Q: The target is a bacterial BrnT family toxin and the binder is a nanobody, each numbered sequentially along its chain.

Target: MTVKKLIWDGWNIEHIARHNVTKDEVEELCTYQPIVEKGYGGRIRLIGPTNSGRMLGIVLAPKSDKIYYVVTARPASRKERKAYEQKNTKI

Starting nanobody: QVQLQESGGGLVQAGGSLRLSCAASGSDVDIPEAGWYRQAPGKEREFVAGIDYPLSAAYADSVKGRFTISRDNAKNTVYLQMNSLKPEDTAVYYCAVNPDDVDDDSDDDHTWFDYWGQGTQVTVSS

The predicted pose of the binder on its target:
Amino acid sequence: MTVKKLIWDGWNIEHIARHNVTKDEVEELCTYQPIVEKGYGGRIRLIGPTNSGRMLGIVLAPKSDKIYYVVTARPASRKERKAYEQKNTKI
Amino acid sequence: QVQLQESGGGLVQAGGSLRLSCAASGSDVDIPEAGWYRQAPGKEREFVAGIDYPLSAAYADSVKGRFTISRDNAKNTVYLQMNSLKPEDTAVYYCAVNPDDVDDDSDDDHTWFDYWGQGTQVTVSS
Repeated sequence: MTVKKLIWDGWNIEHIARHNVTKDEVEELCTYQPIVEKGYGGRIRLIGPTNSGRMLGIVLAPKSDKIYYVVTARPASRKERKAYEQKNTKI
Repeated sequence: QVQLQESGGGLVQAGGSLRLSCAASGSDVDIPEAGWYRQAPGKEREFVAGIDYPLSAAYADSVKGRFTISRDNAKNTVYLQMNSLKPEDTAVYYCAVNPDDVDDDSDDDHTWFDYWGQGTQVTVSS
């Protein structure tokens, strides 16, 4: 799975800033091979670390082929971290 | 903690309409994602409709064109307008949400949504 482009606006940048998450951190996460959980309507959840090792959970809504709107981003919950650890310990 | 209360279910004739409401309460609840699921007796729970910010909606094929999901952020309420109801729409309907600032110990590993209502019965008679 590949994310080609993330769509940003003033609303979603301010929204994730409430969790001390920046646009740049979200963009970084997409380069570190996060785990992907699929949801309804083509939505996906990405879970993984940033450059600093900060673990995030990100929800993306599809806009077009490989182009997504950032719905929310926050530090990963305990449930999300468990999912990441389980997938990355499987061979 | 987010608490959800569905309302608006009931008995309706085929071809009729109902509007379900789901009121969210609890801490300062910003709800970036919400959806409706349903479960008929003896069947698995199935996705009906979902909505996220900024109001992008998705629907199961079986309800597309008949059902409309919407939200009123000022009231922290999600709606499902159900038109042209059919007997096969008979089910318990559940509201589900993911709040923006969830920091809880939910151990439900098998769902996209973390919080669920108690359900409201919709019965469509022929």

How does the starting design sit?

A: The structures and binding effects here are all computed estimates, which only experiments could confirm. In CDR3, W112 lies against target K38, G39, Y40, R43, I44 and R45, while D100 hydrogen-bonds to target H15, H19 and T72. Binder F47, A58 and F113 gather around target Y40. Binder D30, D52 and D114 form salt bridges with target R18, R43 and K79, respectively. Each variant is built on the best design so far, the reference, and compared with it.

Q: Is D30S with D101E, D109T and W112F an upgrade?

A: No, a predicted downgrade. Serine cannot keep D30's salt bridge to target R18, and the large ring at binder 112 shrinks. D101 and D109 only graze the target. The variant has no reliable pose, and no single mutation can be blamed.

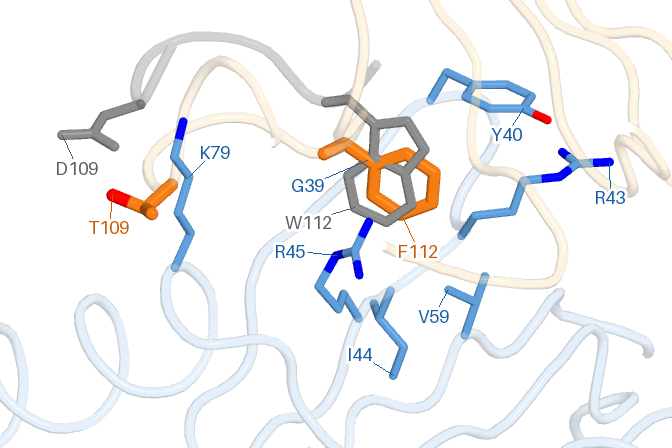
W112F and D109T, with old side chains gray, new ones orange and target residues blue, including Y40, R45 and K79. These views use one predicted model apiece and draw its polar contacts as dashes; the text goes by what most predictions agree on, which may be fewer bonds.

Q: Summarise what P32V with W112F does to binding.

A: Reduced binding is predicted. In the reference, P32 brushes target V71, and W112 adds a backbone hydrogen bond with target R45 to its packing. The new side chains cannot be placed with confidence, so contacts don't explain the loss.

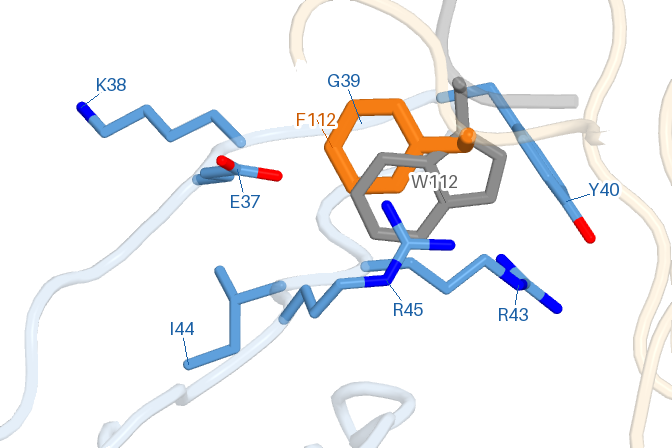
W112F laid onto the reference pose, beside target E37 to Y40 and R43 to R45.

Q: Is the variant with E33I, D52G, A58Q and D108Q a stronger binder than the reference, or a weaker one?

A: A far weaker one, by prediction. Glycine removes the side chain with which D52 pairs with target R43 and touches V71, and glutamine may crowd target Y40 where A58 fits. Without a dependable pose, both explanations are inferences.

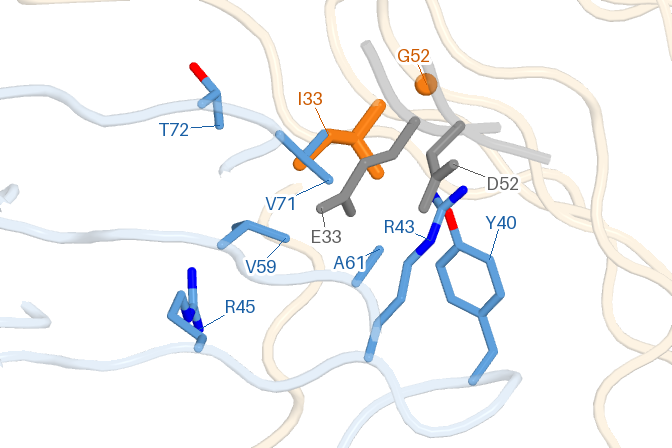
E33I and D52G, with target Y40, R43, V59 and V71.

Q: Is binding better after Y53I and H110D, or not?

A: Not better; it is predicted to be unchanged. In CDR2, isoleucine rests on target W11 as tyrosine does, suggesting that either hydrophobic shape serves for this contact. Binder 110 goes from no steady contact to a faint one with target K79. Neither mutation is kept.

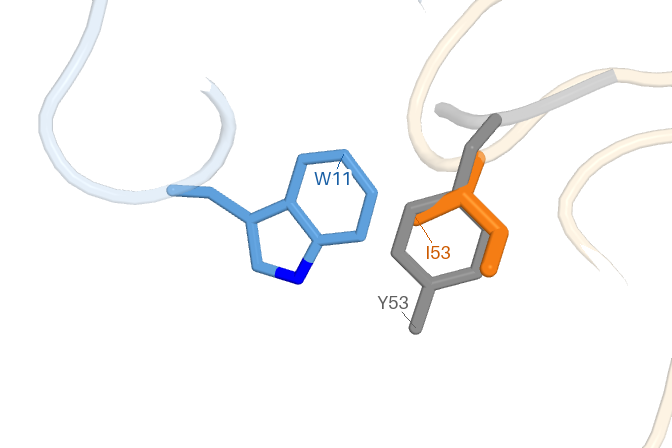
Y53I beside target W11.

Q: After G50R and P54D, how well does the nanobody bind?

A: Probably far less well, the predictions say, and its placement is uncertain. In the reference, G50 just reaches target Y40 and P54 leans on target Y69. Both mutations put charge beside aromatic surfaces, and arginine may also lack room.

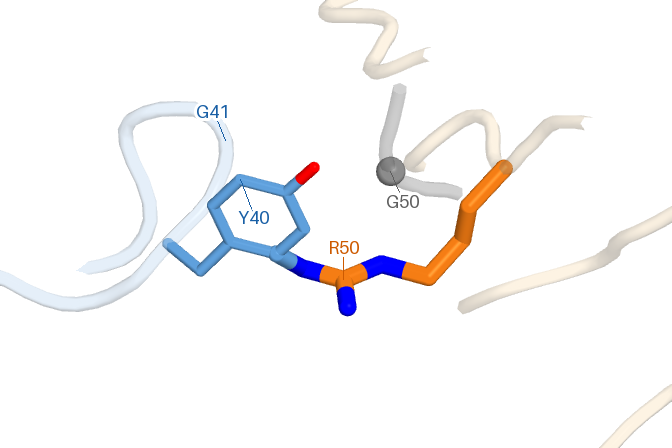
G50R beside target Y40 and G41.

Q: Do I51L, D52N, D107Y and W112F disrupt association with the target?

A: Yes, modelled association is severely disrupted, with no clear pose. Asparagine keeps D52's size but loses the charge that pairs with target R43. That could contribute, as could the change at 112; I51 and D107 have little or no target contact to lose.

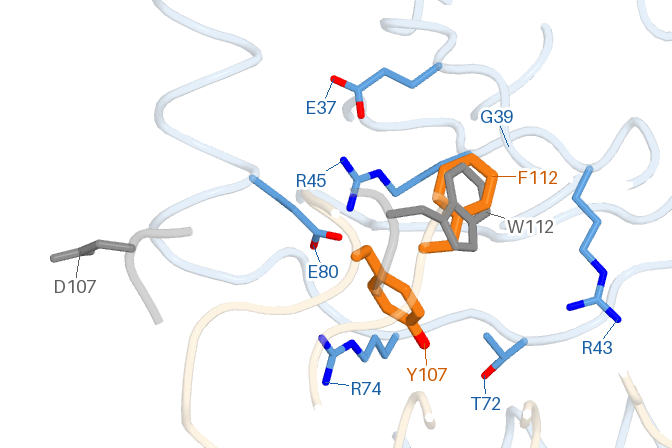
W112F and D107Y, with target E37, R43, R45 and R74.

Q: Is E33Y with Y53S an upgrade?

A: No, it is computed to be a downgrade. Tyrosine adds bulk where E33 meets target V59, while serine gives up the ring that Y53 lays on target W11. Either might spoil the fit, but the new arrangement is unresolved.

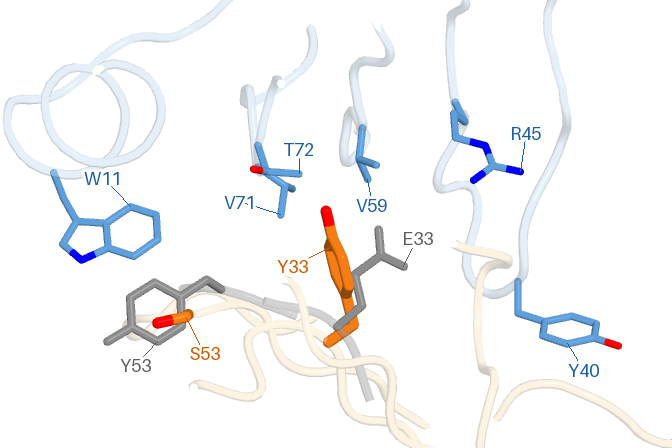
E33Y and Y53S, with target W11, Y40 and V59.

Q: What is the binding consequence of Y53H, A58M, P99M and D114T?

A: Reduced binding is expected. Threonine cannot make D114's salt bridge to target K79, and methionine needs more space than A58 beside target Y40. Binder 53 and 99 also change, near target W11 and R74, and no trustworthy pose separates these effects.

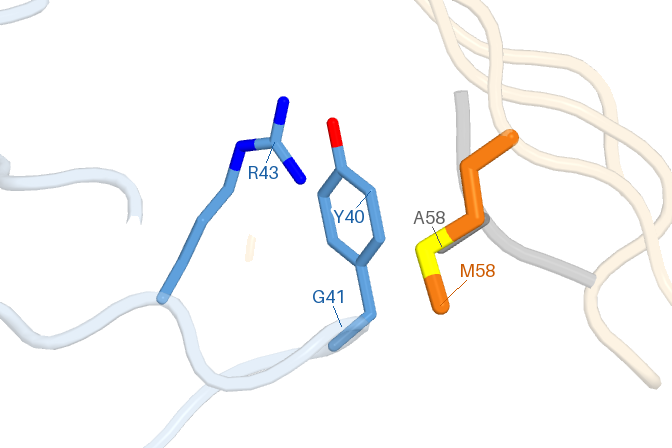
A58M beside target Y40, G41 and R43.

Q: Which describes the variant with E33L, N98I, D101E and T111G: stronger than the reference, or weaker?

A: A stronger predicted binder, and the new reference. N98 only skims target R45, whereas I98 packs against R45 and V59. Binder 33 shifts from target V59 to Y40, while 101 and 111 remain marginal. Binder I51 and P99 gain backbone hydrogen bonds to target Y40 and R74, though S56 loses one to target R43. Aliphatic side chains plausibly suit this partly nonpolar patch, but the credit belongs to the set.

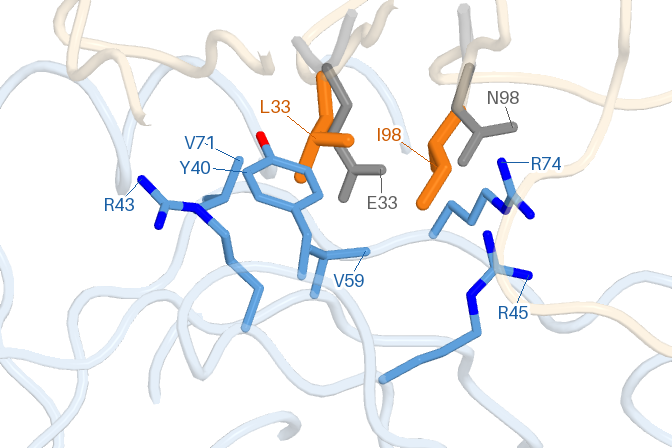
E33L and N98I, with target Y40, R45 and V59.

Q: Is binding better after Y53D and D114W?

A: No, it's predicted to be worse, and the pose is doubtful. In this reference, D114 pairs with target R45 and R74, salt bridges that tryptophan cannot make. Aspartate at 53 also seems a poor substitute for a ring against target W11.

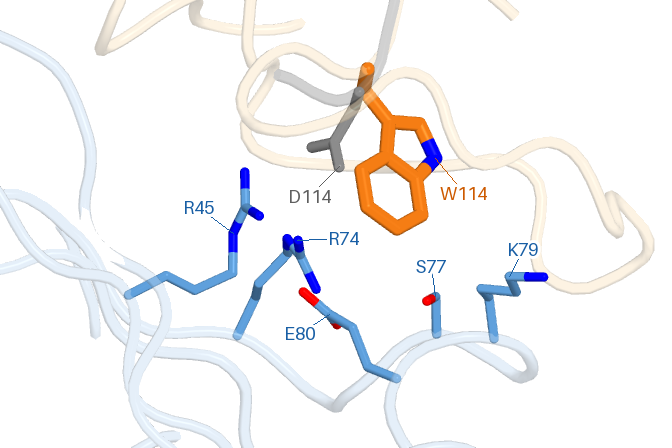
D114W among target R45, R74, K79 and E80.

Q: How well does it bind after G50S alone?

A: Probably less well, according to the predictions. G50 sits at the edge of target Y40, so even a small side chain may intrude, or the backbone may need glycine's flexibility. Either fits the G50R variant too, though neither variant settles into a convincing pose.

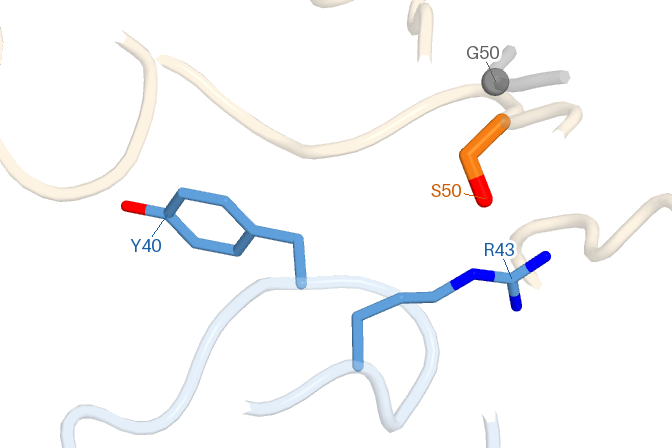
G50S beside target Y40 and R43.

Q: Does W112F alone disrupt association?

A: No, predicted association is promoted, and this becomes the reference. Phenylalanine gives up tryptophan's packing and hydrogen bond at target E37, but still covers K38 to Y40, R43 to R45 and V59. Binder D104 gains a backbone hydrogen bond to target R78, although D100 loses a bond to target H19 and D114 nears the like-charged target E80. The smaller ring may seat more comfortably. The earlier losses involving W112F presumably reflect its companion mutations or the different background.

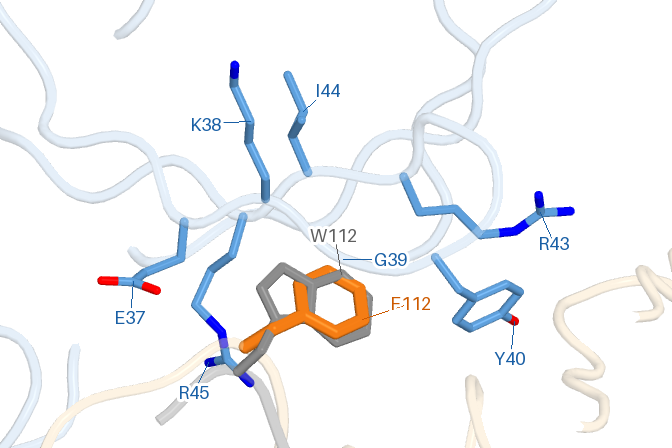
W112F against target E37 to Y40 and R43 to R45.

Q: Is P99H an upgrade?

A: No, more of a predicted sidegrade, so proline stays. Both residues hydrogen-bond to target R74 through their backbone, which may be why the swap matters little. Binder D100 regains its bond to target H19 without evident benefit.

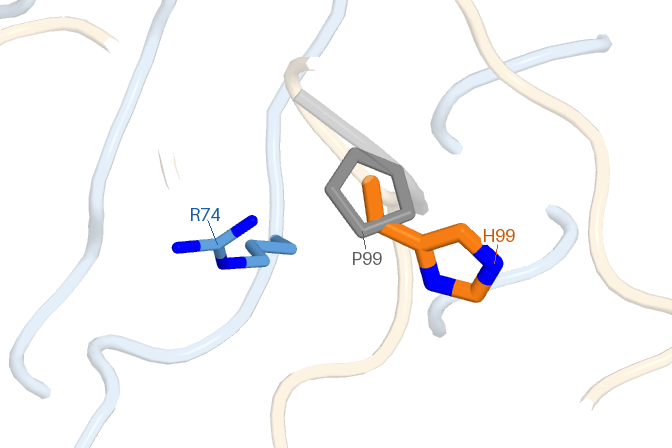
P99H beside target R74.

Q: Summarise the effect of P32V with P54L.

A: Enhanced binding is predicted, and both join the reference. V32 lies against target T72 as proline does, while L54 reaches target Y69, where P54 no longer has a steady contact. Binder Y53 leaves target W11 to pack against V71 and hydrogen-bond to its backbone, and binder D52 loses its hold on target R43 and V71. Leucine's reach may help CDR2 resettle, but neither mutation is isolated.

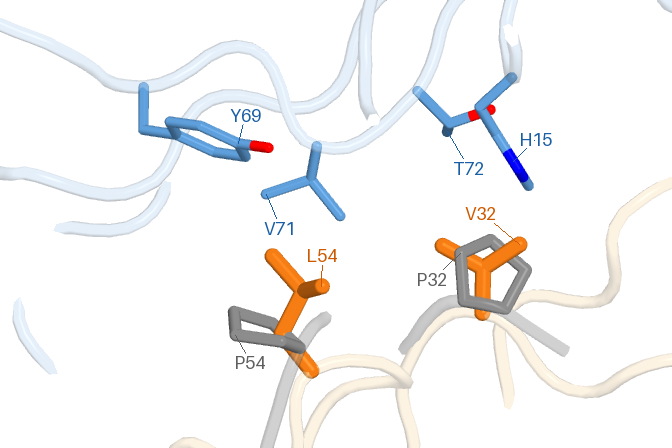
P32V and P54L, with target H15, Y69, V71 and T72.

Q: Do A58H, D100N, D104W and D107E make a stronger binder or a weaker one?

A: Neither; it is predicted to bind equivalently, and the reference stands. Binder D30 and position 100 lose salt bridges to target R18. Tryptophan at 104 trades a salt bridge with target R81 for packing along S77, R78 and R81. H58 touches target G41 as well as Y40, and E107 scarcely reaches target K79. Added packing may offset the lost charge pairs.

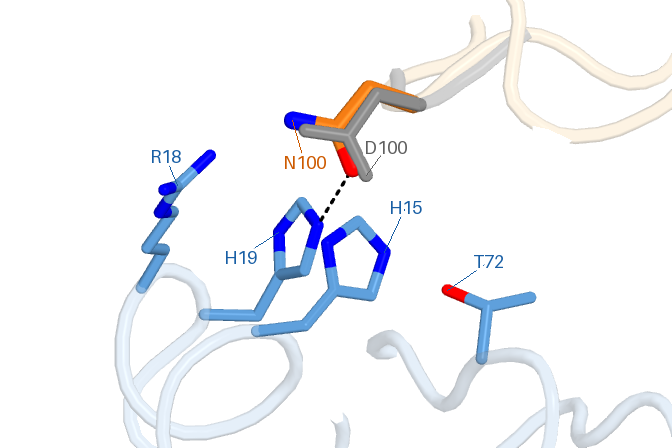
D100N among target H15, R18, H19 and T72.

Q: Is binding better after F112L, or not?

A: Not better; computed binding is worse. Leucine keeps the backbone hydrogen bond to target R45, but its packing shrinks to G39 and Y40. Binder I98 also slips off target R45. A flat aromatic ring apparently covers these strands better than a branched chain.

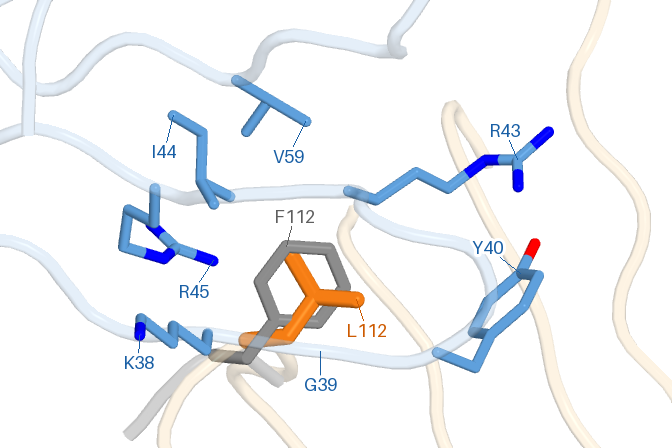
F112L against target K38 to Y40, R43 to R45 and V59.

Q: After Y53N and F112W, how well does it bind?

A: It is expected to bind far less well. N53 sits on target W11, giving up tyrosine's contacts with target H15 and V71. W112 recovers its bond to target E37 and D52 its salt bridge to target R43, but binder H110 stops packing against target K79. Since phenylalanine outperforms tryptophan in the earlier direct comparison, both mutations may contribute.

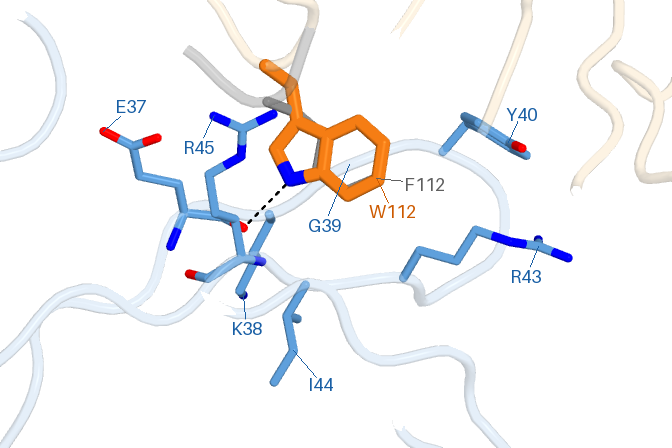
F112W against target E37 to Y40 and R43 to R45.

Q: Do Y53I, L54F, S106A and H110D disrupt association?

A: Yes, predicted association suffers. I53 moves from target H15 and V71 to W11, which F54 also touches alongside Y69. D110 loses histidine's hydrogen bond to target E37 and its packing on E37, K79 and A83; binder 106 stays peripheral. Y53I with H110D is neutral in the starting design, but those positions now seem to have more to lose.

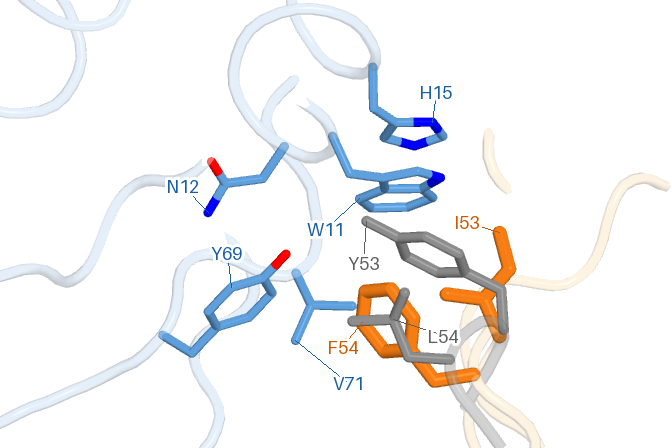
Y53I and L54F, with target W11, H15, Y69 and V71.

Q: Is V32T with A58M, S106Y and F113Y an upgrade?

A: No, a large predicted downgrade. Binder 58 and 113 both grow beside target Y40, threonine adds polarity where V32 meets target T72, and a bulky ring replaces S106 near target K79. Crowding is plausible, but no secure pose shows it.

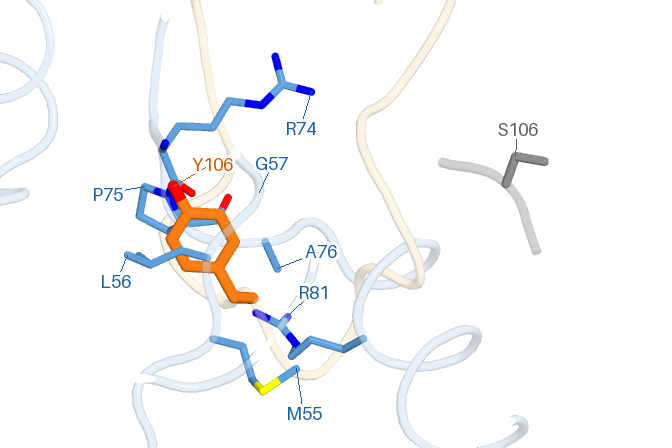
S106Y laid onto the reference pose, with target M55, R74, P75 and R81.

Q: Which design is best overall?

A: The one carrying P32V, E33L, P54L, N98I, D101E, T111G and W112F. It is predicted to bind far better than the start, with moderate confidence in its interface.

Final nanobody: QVQLQESGGGLVQAGGSLRLSCAASGSDVDIVLAGWYRQAPGKEREFVAGIDYLLSAAYADSVKGRFTISRDNAKNTVYLQMNSLKPEDTAVYYCAVIPDEVDDDSDDDHGFFDYWGQGTQVTVSS

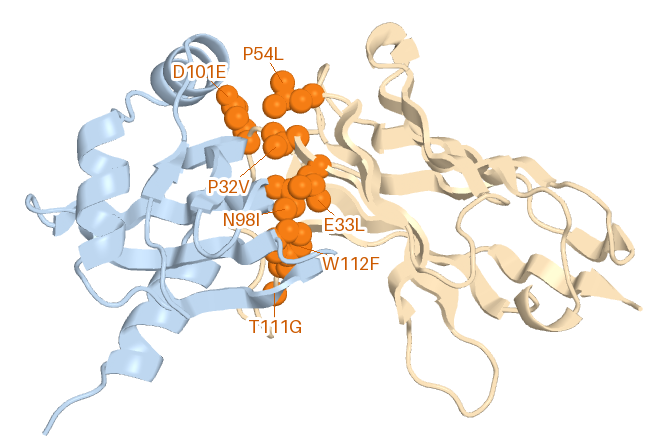
The final complex, with the target pale blue, the binder pale orange and side chains that differ from the start as orange spheres.

Q: What does this target want from a binder?

A: The predictions favor a hydrophobic centre on the target's strands. The clearest preference is at binder 112, where phenylalanine beats both tryptophan and leucine in single mutations. With less direct support, they favor aliphatic side chains at binder 33, 54 and 98, facing target Y40, Y69 and V59, and tyrosine at 53 for packing and a hydrogen bond at target V71. Around that centre, the binder's acidic D30, D100, D104 and D114 meet target arginines, and H110 bonds to target E37, though some salt bridges seem exchangeable for packing.

The predictions argue against adding a side chain at binder G50 and, more tentatively, against crowding target Y40, which binder F47, A58 and F113 already flank, or removing the charge at binder D114.